# Nanobody swaps against an Otophysi CARD domain-containing protein

The target is a CARD domain-containing protein from Otophysi, possibly a single domain of it.

Target sequence: IKMSALSEKELNGCRTLLALLSAGDLLALSDTVTNRLVCVESPREAIEAIVAYSQSAEELLKRRRVHREVIFKYLAKEGVVVPPNSEKHQLVKRTLELWSSGNVGIKTCHKLRTYLTTRAISMNGDLSTSGGM

Starting nanobody, numbered sequentially along the chain: QVQLVESGGGLVQVGGSLRLSCVVSGSFSSYNSTGWYRQAPGKRREMVADILSSGTTLYAGSVKGRFTISRDNAKKTSYLQMNNVKPEDTGVYYCRLRSRFTYWGQGTQVTVSS

Predicted complex (target, then binder):
Amino acid sequence: IKMSALSEKELNGCRTLLALLSAGDLLALSDTVTNRLVCVESPREAIEAIVAYSQSAEELLKRRRVHREVIFKYLAKEGVVVPPNSEKHQLVKRTLELWSSGNVGIKTCHKLRTYLTTRAISMNGDLSTSGGM
Amino acid sequence: QVQLVESGGGLVQVGGSLRLSCVVSGSFSSYNSTGWYRQAPGKRREMVADILSSGTTLYAGSVKGRFTISRDNAKKTSYLQMNNVKPEDTGVYYCRLRSRFTYWGQGTQVTVSS
């Protein structure tokens, strides 16, 4: 079964990243993503259409209208330091890593890692997620 | 497990109004959007209206200004208010829920007659 939507983290990240595109690029990208079937009248509507109709975060980030400089600027705003000469595919990979840093891991491995970290870091006992080893 | 049931379709005169409902049952995670698509005979299924989890509404150009999508999250229901209907609005209207997966209803027929 094909996944049909961006995760919540991906949605929020994409909205922030897309806000860095020019209005012209947003409208053009929206037209491409929606096959010109969705009428958008503002940059905000374009952003929402793009995130709603994109099949994946990776596919969206790789599109021509999502320029390398936009991704670089986004990562800088998020506090992620990348080499200034990074190629687009490297920036895409780093962005996807940023958006997947939530809870997705193997239950056993994640549980063991969380246990050790909790002993060292947490003062109030956080939720532990079971993970595989 | 997730089921979408459309209702409210039927025959409507040109210039008239009709209200479609879609009730979502079953368990699902948070969603990205819920909306309506339609398919006329001999044509591809096309987007009509969508309401995003943010509350933003999006419309096909052919229906903007005439149709209004809304939702009641407590009732797990979306609505499509169709005003000033035209013959080209005739077709089978499908409810769609886009979450981790995409779910479709069975469709409800809308026929616009002069």

All structures and binding effects described here were predicted by computation, and none was measured in a laboratory.

## 1. N32I

The first mutant, N32I in CDR1, left predicted affinity about where it was. Asn32 had only grazed the target's Leu6 and Leu11. Isoleucine settled against Leu11, a natural hydrophobic pairing, and the binder's Arg98 began packing on target Ala52. Neither contact brought a clear benefit, so the starting design remained the reference.

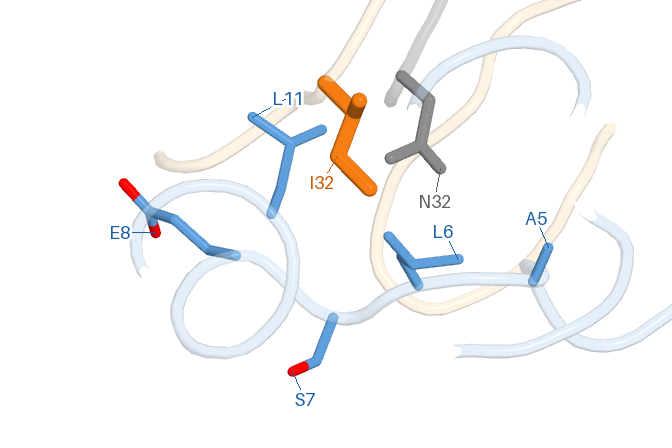
N32I beside target Leu6 and Leu11, with the old side chain gray, the new one orange and target residues blue. Throughout, dashed lines are the polar contacts of just the one model drawn; a bond that most other predictions lack is treated as absent in the text.

## 2. F101L

Swapping in F101L in CDR3 made no real difference to predicted binding. Phe101 had rested against the target's N-terminal Ile1, whereas the smaller leucine only brushed Lys2 and Met3. That aromatic contact apparently contributed little. The reference kept its phenylalanine.

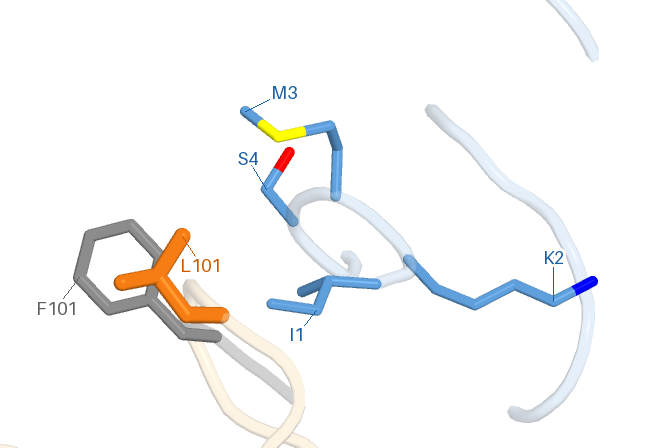
F101L with target Ile1, Lys2, Met3 and Ser4.

## 3. N32W and T56D

Together, N32W in CDR1 and T56D in CDR2 were predicted to weaken binding. Asn32 had been peripheral, while Thr56 had hydrogen-bonded to target Arg44 and packed on Glu48. The mutant could not be placed reliably on the target. Tryptophan's bulk or an aspartate close to acidic Glu48 might be responsible, but the effects could not be separated. Both swaps were dropped.

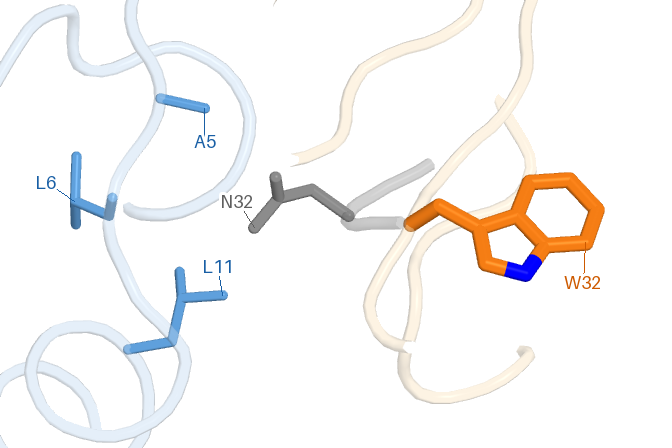
N32W near target Ala5, Leu6 and Leu11.

## 4. S33R and R98K

With S33R in CDR1 and R98K in CDR3, predicted affinity rose. Ser33 had made no consistent contact, and Arg98 had hydrogen-bonded to the backbone of target Ala52. Now Arg33 made that bond and also packed on Ala52, while Lys98 lay lightly against target Met3 and Ala5. The pose shifted, and the binder's Ser54 gained a hydrogen bond to target Glu48.

Arginine can both donate to a backbone carbonyl and pack with its long stem, and position 33 may be the better place from which to do so. The gain belonged to the pair, however, and both swaps entered the reference.

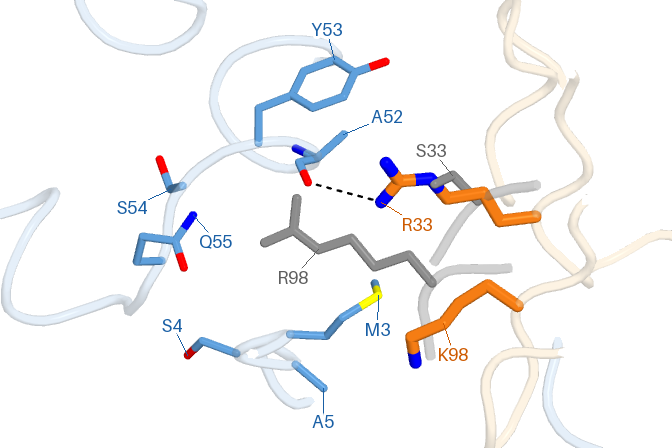
S33R and R98K with target Met3, Ala5, Ala52 and Tyr53.

## 5. L58R

L58R in CDR2 gave a far poorer predicted binder. Leu58 had nestled against target Val38, Glu45 and Ala49, and with arginine no dependable pose emerged. Although nearby Glu45 might seem to invite a positive charge, Val38 and Ala49 offer a nonpolar surface that probably accommodates a long, charged side chain badly. Leucine stayed.

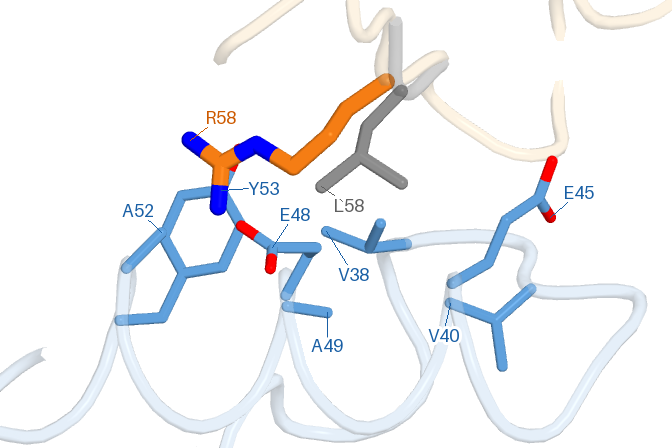
L58R laid onto the earlier design's pose, among target Val38, Glu45, Ala49 and Tyr53.

## 6. D50I

Predicted affinity fell sharply with D50I in CDR2. Asp50 had hydrogen-bonded to target Tyr53, a carboxylate being a good acceptor for a tyrosine hydroxyl. Isoleucine cannot make that bond, and the mutant's position on the target became uncertain. The polar pairing seemed important, and the reference retained it.

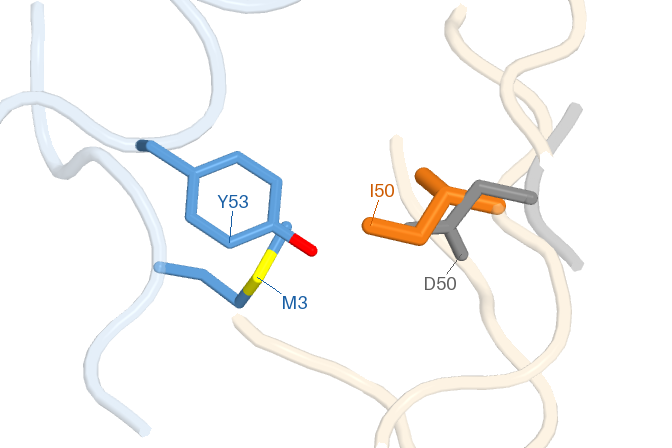
D50I with target Met3 and Tyr53.

## 7. L52W

The CDR2 mutant L52W ranked lower than the reference. Leu52 had lain against Glu48 and Ala52, a turn apart on a target helix. With tryptophan, the prediction settled on no trustworthy arrangement, perhaps because a broad, rigid ring needs more room than this helix face allows. The swap was discarded.

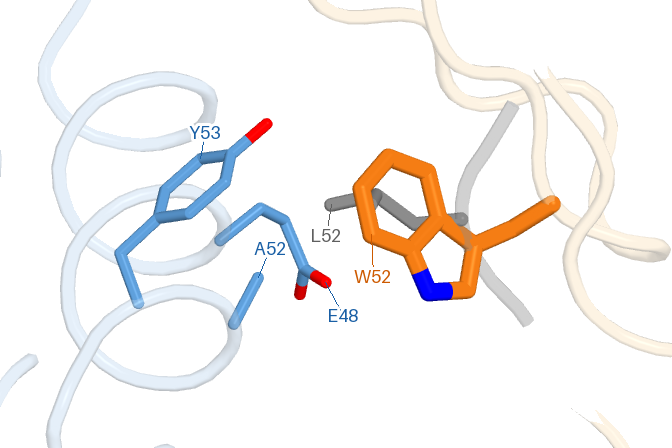
L52W laid onto the earlier design's pose, beside target Glu48, Ala52 and Tyr53.

## 8. R96W

R96W in CDR3 was predicted to strengthen binding. Arg96 had lacked a lasting partner on the target, but tryptophan packed on Met3, and the binder's framework Trp104 joined it there. Methionine's flexible, sulfur-containing side chain sits well against aromatic rings. This plausibly outweighed the loss of binder Leu52's contact with target Ala52 and binder Ser54's bond to target Glu48. The mutant became the reference.

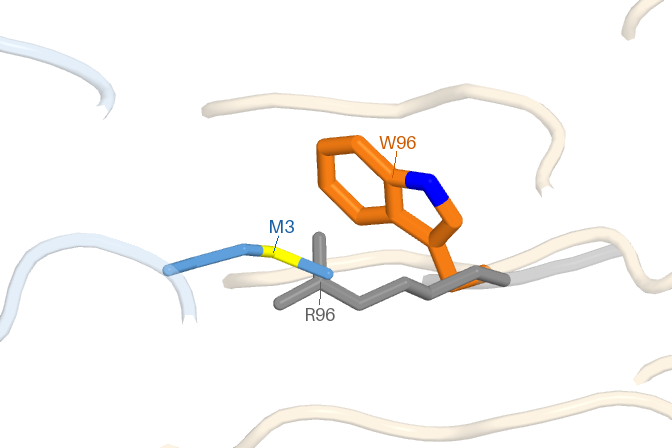
R96W with target Met3.

## 9. L58Q

The L58Q mutant came out far behind in the prediction. In the reference, Leu58 packed on target Glu45 and Ala49, while the glutamine version had no well-defined binding mode. Glutamine is uncharged and close to leucine in size, so burying a polar group looked like a problem here even without arginine's charge. The reference was unchanged.

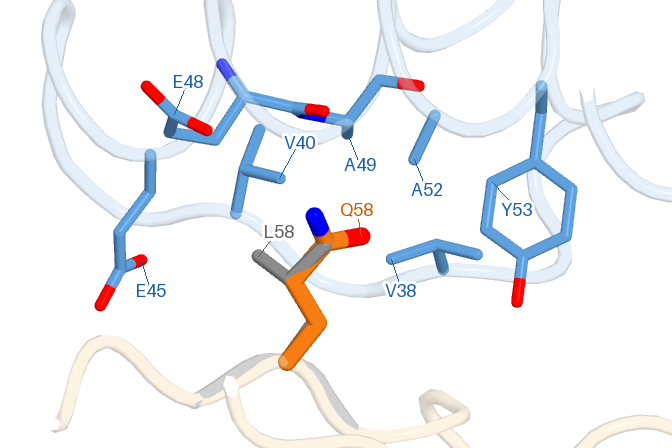
L58Q laid onto the earlier design's pose, among target Val38, Glu45, Ala49 and Tyr53.

## 10. L58F

Phenylalanine at the same position, L58F, made a poorer predicted binder. The ring spread beyond leucine's footprint on Glu45 and Ala49, touching target Val38, Glu48, Ala49, Ala52 and Tyr53. Meanwhile the binder's Leu52 came off target Glu48, its Thr56 lost the bond to target Arg44, and its Gly61 lost a backbone bond to target Leu37. The ring seemed to win contacts at its neighbours' expense, suggesting that size matters alongside hydrophobicity. Leu58 was kept.

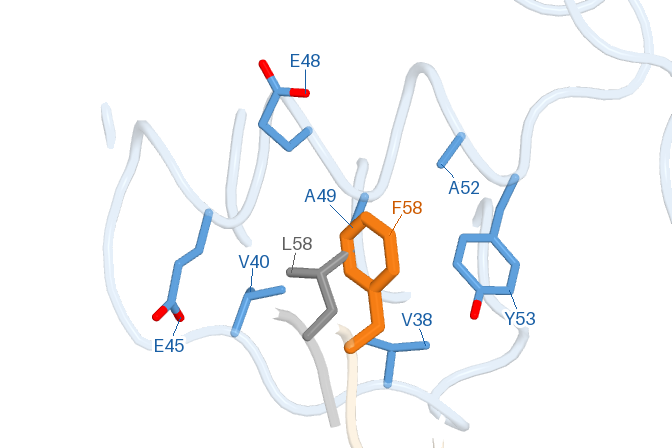
L58F with target Val38, Glu48, Ala49, Ala52 and Tyr53.

## 11. S54K

S54K in CDR2 ranked about level with the reference. Ser54 had been only marginally in touch with target Arg44 and Glu48, and lysine found no steady partner, even with that glutamate nearby. The binder's Leu52 regained target Ala52, while Arg33 lost both its packing and its hydrogen bond there. These changes may have offset each other. Serine was retained.

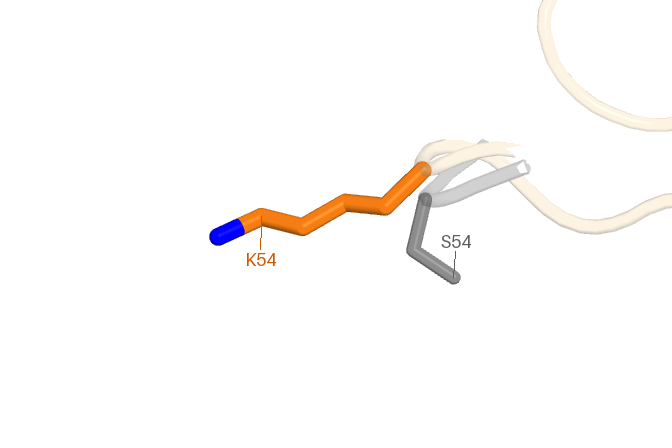
S54K, with the old binder laid onto the new pose and no target residue close enough to draw.

## 12. T57V

The CDR2 swap T57V came out ahead in the prediction. Thr57 had just skimmed target Glu45, and valine made no persistent contact at all. Around it, the binder's Leu52 packed on target Ala52, Ser54 bonded to Glu48 and Leu58 reached Val38, although framework Lys64 gave up its salt bridge to Glu45.

Valine's own contacts could not explain the gain. It keeps threonine's branched shape without the hydroxyl, and may have helped seat the neighbouring CDR2 residues. Val57 was carried into the reference.

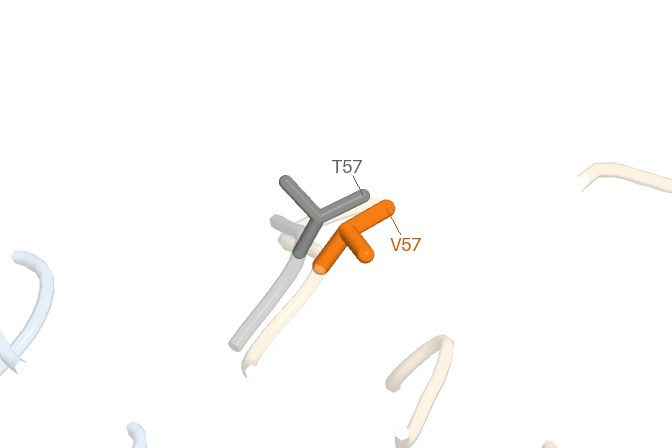
T57V, with no target residue close enough to draw.

## 13. R33I

R33I was predicted to weaken binding greatly. Arg33 had packed on target Met3 and Ala52 while hydrogen-bonding to the Ala52 backbone, and without it the binder could not be positioned with confidence. Isoleucine is shorter and has no side-chain donor, so reach and hydrogen bonding probably mattered more than a greasy surface alone. Arginine remained.

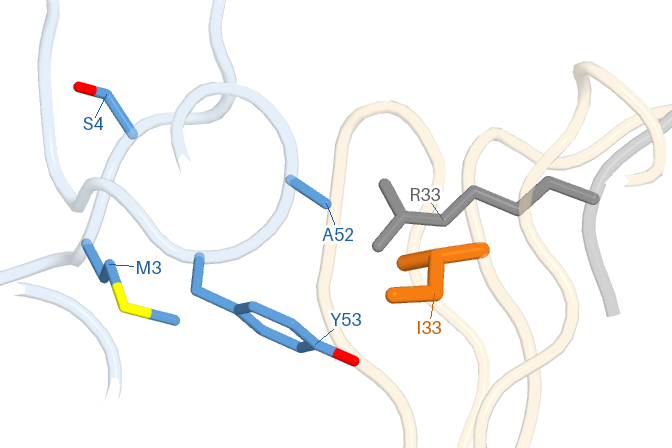
R33I with target Met3, Ser4, Ala52 and Tyr53.

## 14. T56I

Predicted binding held roughly steady with T56I. Thr56 by then only packed on target Glu48, and isoleucine kept that contact while extending to Arg44. The position evidently tolerated a larger nonpolar group, but leaning on these flexible, charged side chains seemed to add little. The swap was not taken forward.

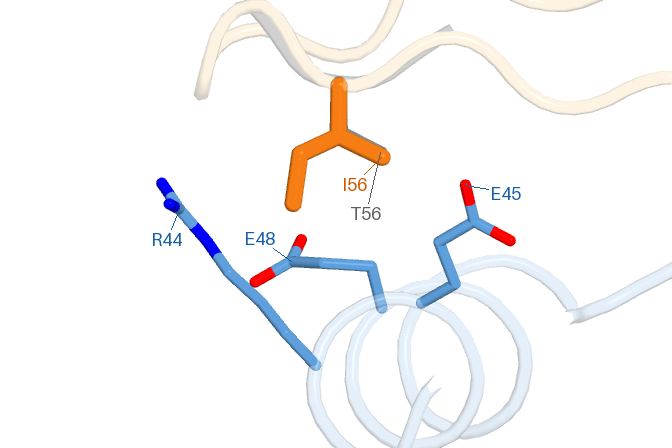
T56I with target Arg44, Glu45 and Glu48.

## 15. L52Y and K98L

Combining L52Y with K98L sent predicted affinity far down. Tyr52 kept leucine's packing on target Glu48 and bonded to its backbone, but no longer covered Ala52. Leu98, like Lys98, scarcely met target Ser4.

Contacts near the target's N-terminus rearranged: the binder's Arg33 bonded to the Met3 backbone, its Thr102 packed on Met3 and its Arg45 on Ile1, while its Tyr37 lost a bond to the Ile1 backbone. Binder Ser54 and Thr56 both let go of target Glu48. Given the tryptophan result, an oversized residue 52 was a plausible cause, though K98L could not be excluded. Neither was kept.

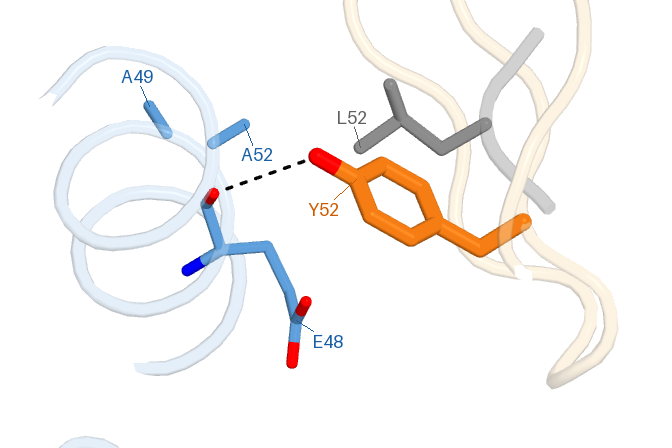
L52Y with target Glu48, Ala49 and Ala52.

## 16. Y59M

Y59M in CDR2 ranked lower. Both tyrosine and methionine made the same backbone-to-backbone hydrogen bond with target Cys39, so the contacts did not account for the drop. The ring may support the nanobody's own structure here. Tyr59 stayed.

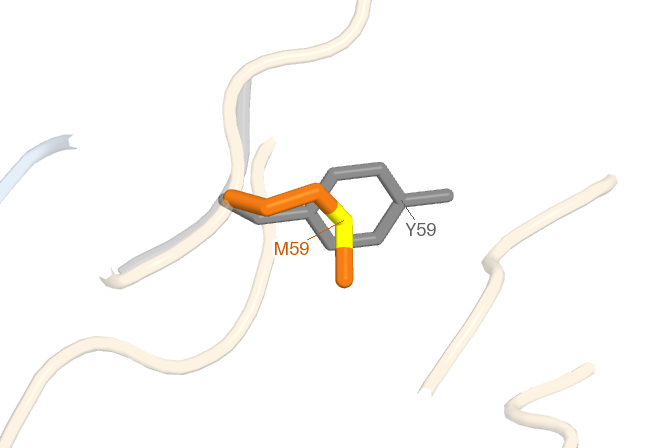
Y59M, with no target residue near enough to be shown.

## 17. R33Q and L58I

The double mutant R33Q with L58I was a much poorer predicted binder. Ile58 preserved leucine's packing on target Val38 and Ala49, but Gln33 abandoned arginine's contacts with Met3 and Ala52 and only grazed Leu11. The binder's Tyr37 switched its hydrogen bond from the target's Ile1 backbone to Tyr53, its Ser53 bonded to target Arg15, and its Lys64 packed on target Glu41. Losing Arg33 would fit the R33I result, although L58I was never tested alone. Both swaps were set aside.

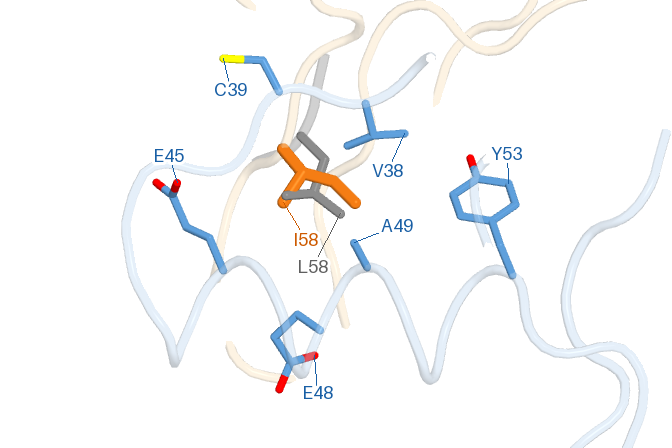
L58I with target Val38, Glu45, Ala49 and Tyr53.

## What this target wants from a binder

The best design was the reference from mutant 12, carrying S33R, T57V, R96W and R98K. It ranked far higher than the start, with moderate confidence in its predicted interface.

Final sequence: QVQLVESGGGLVQVGGSLRLSCVVSGSFSSYNRTGWYRQAPGKRREMVADILSSGTVLYAGSVKGRFTISRDNAKKTSYLQMNNVKPEDTGVYYCWLKSRFTYWGQGTQVTVSS

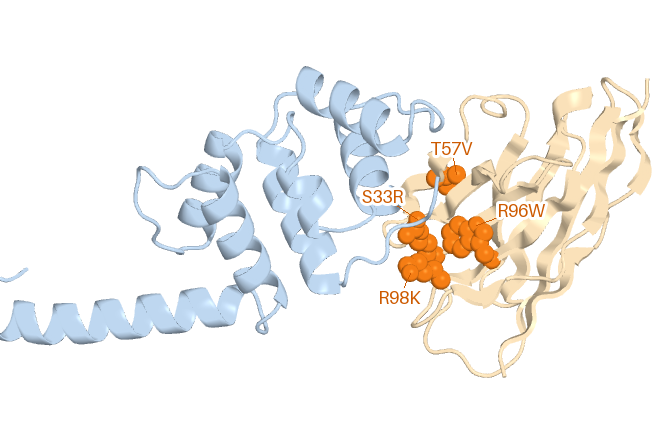
The final complex, with the target pale blue, the binder pale orange and side chains that differ from the start as orange spheres.

The predictions favor medium-sized aliphatic side chains against the target's helix: binder Leu52 on Glu48 and Ala52, and binder Leu58 on Ala49 and the adjoining loop's Val38. Framework Met47 adds packing on target Val38 and Tyr53. They also favor well-placed polar groups, chiefly binder Asp50 bonding to target Tyr53, and the long donor Arg33 reaching the backbone of target Ala52. At the target's N-terminus, Met3 suits aromatic company from binder Trp96 and Trp104.

Backbone bonds complete the modelled interface, linking binder Tyr59 to target Cys39, binder Gly61 to target Leu37, and the binder's Tyr37 side chain to the target's Ile1 backbone. Valine at binder position 57 and tyrosine at 59 are preferred, probably for indirect reasons.

The predictions argue against polar, charged or aromatic residues at binder position 58, large rings at 52, a nonpolar replacement for Asp50, and shortening Arg33. Single swaps at binder positions 32, 54, 56 and 101 changed little, and extra contacts alone did not ensure better predicted binding.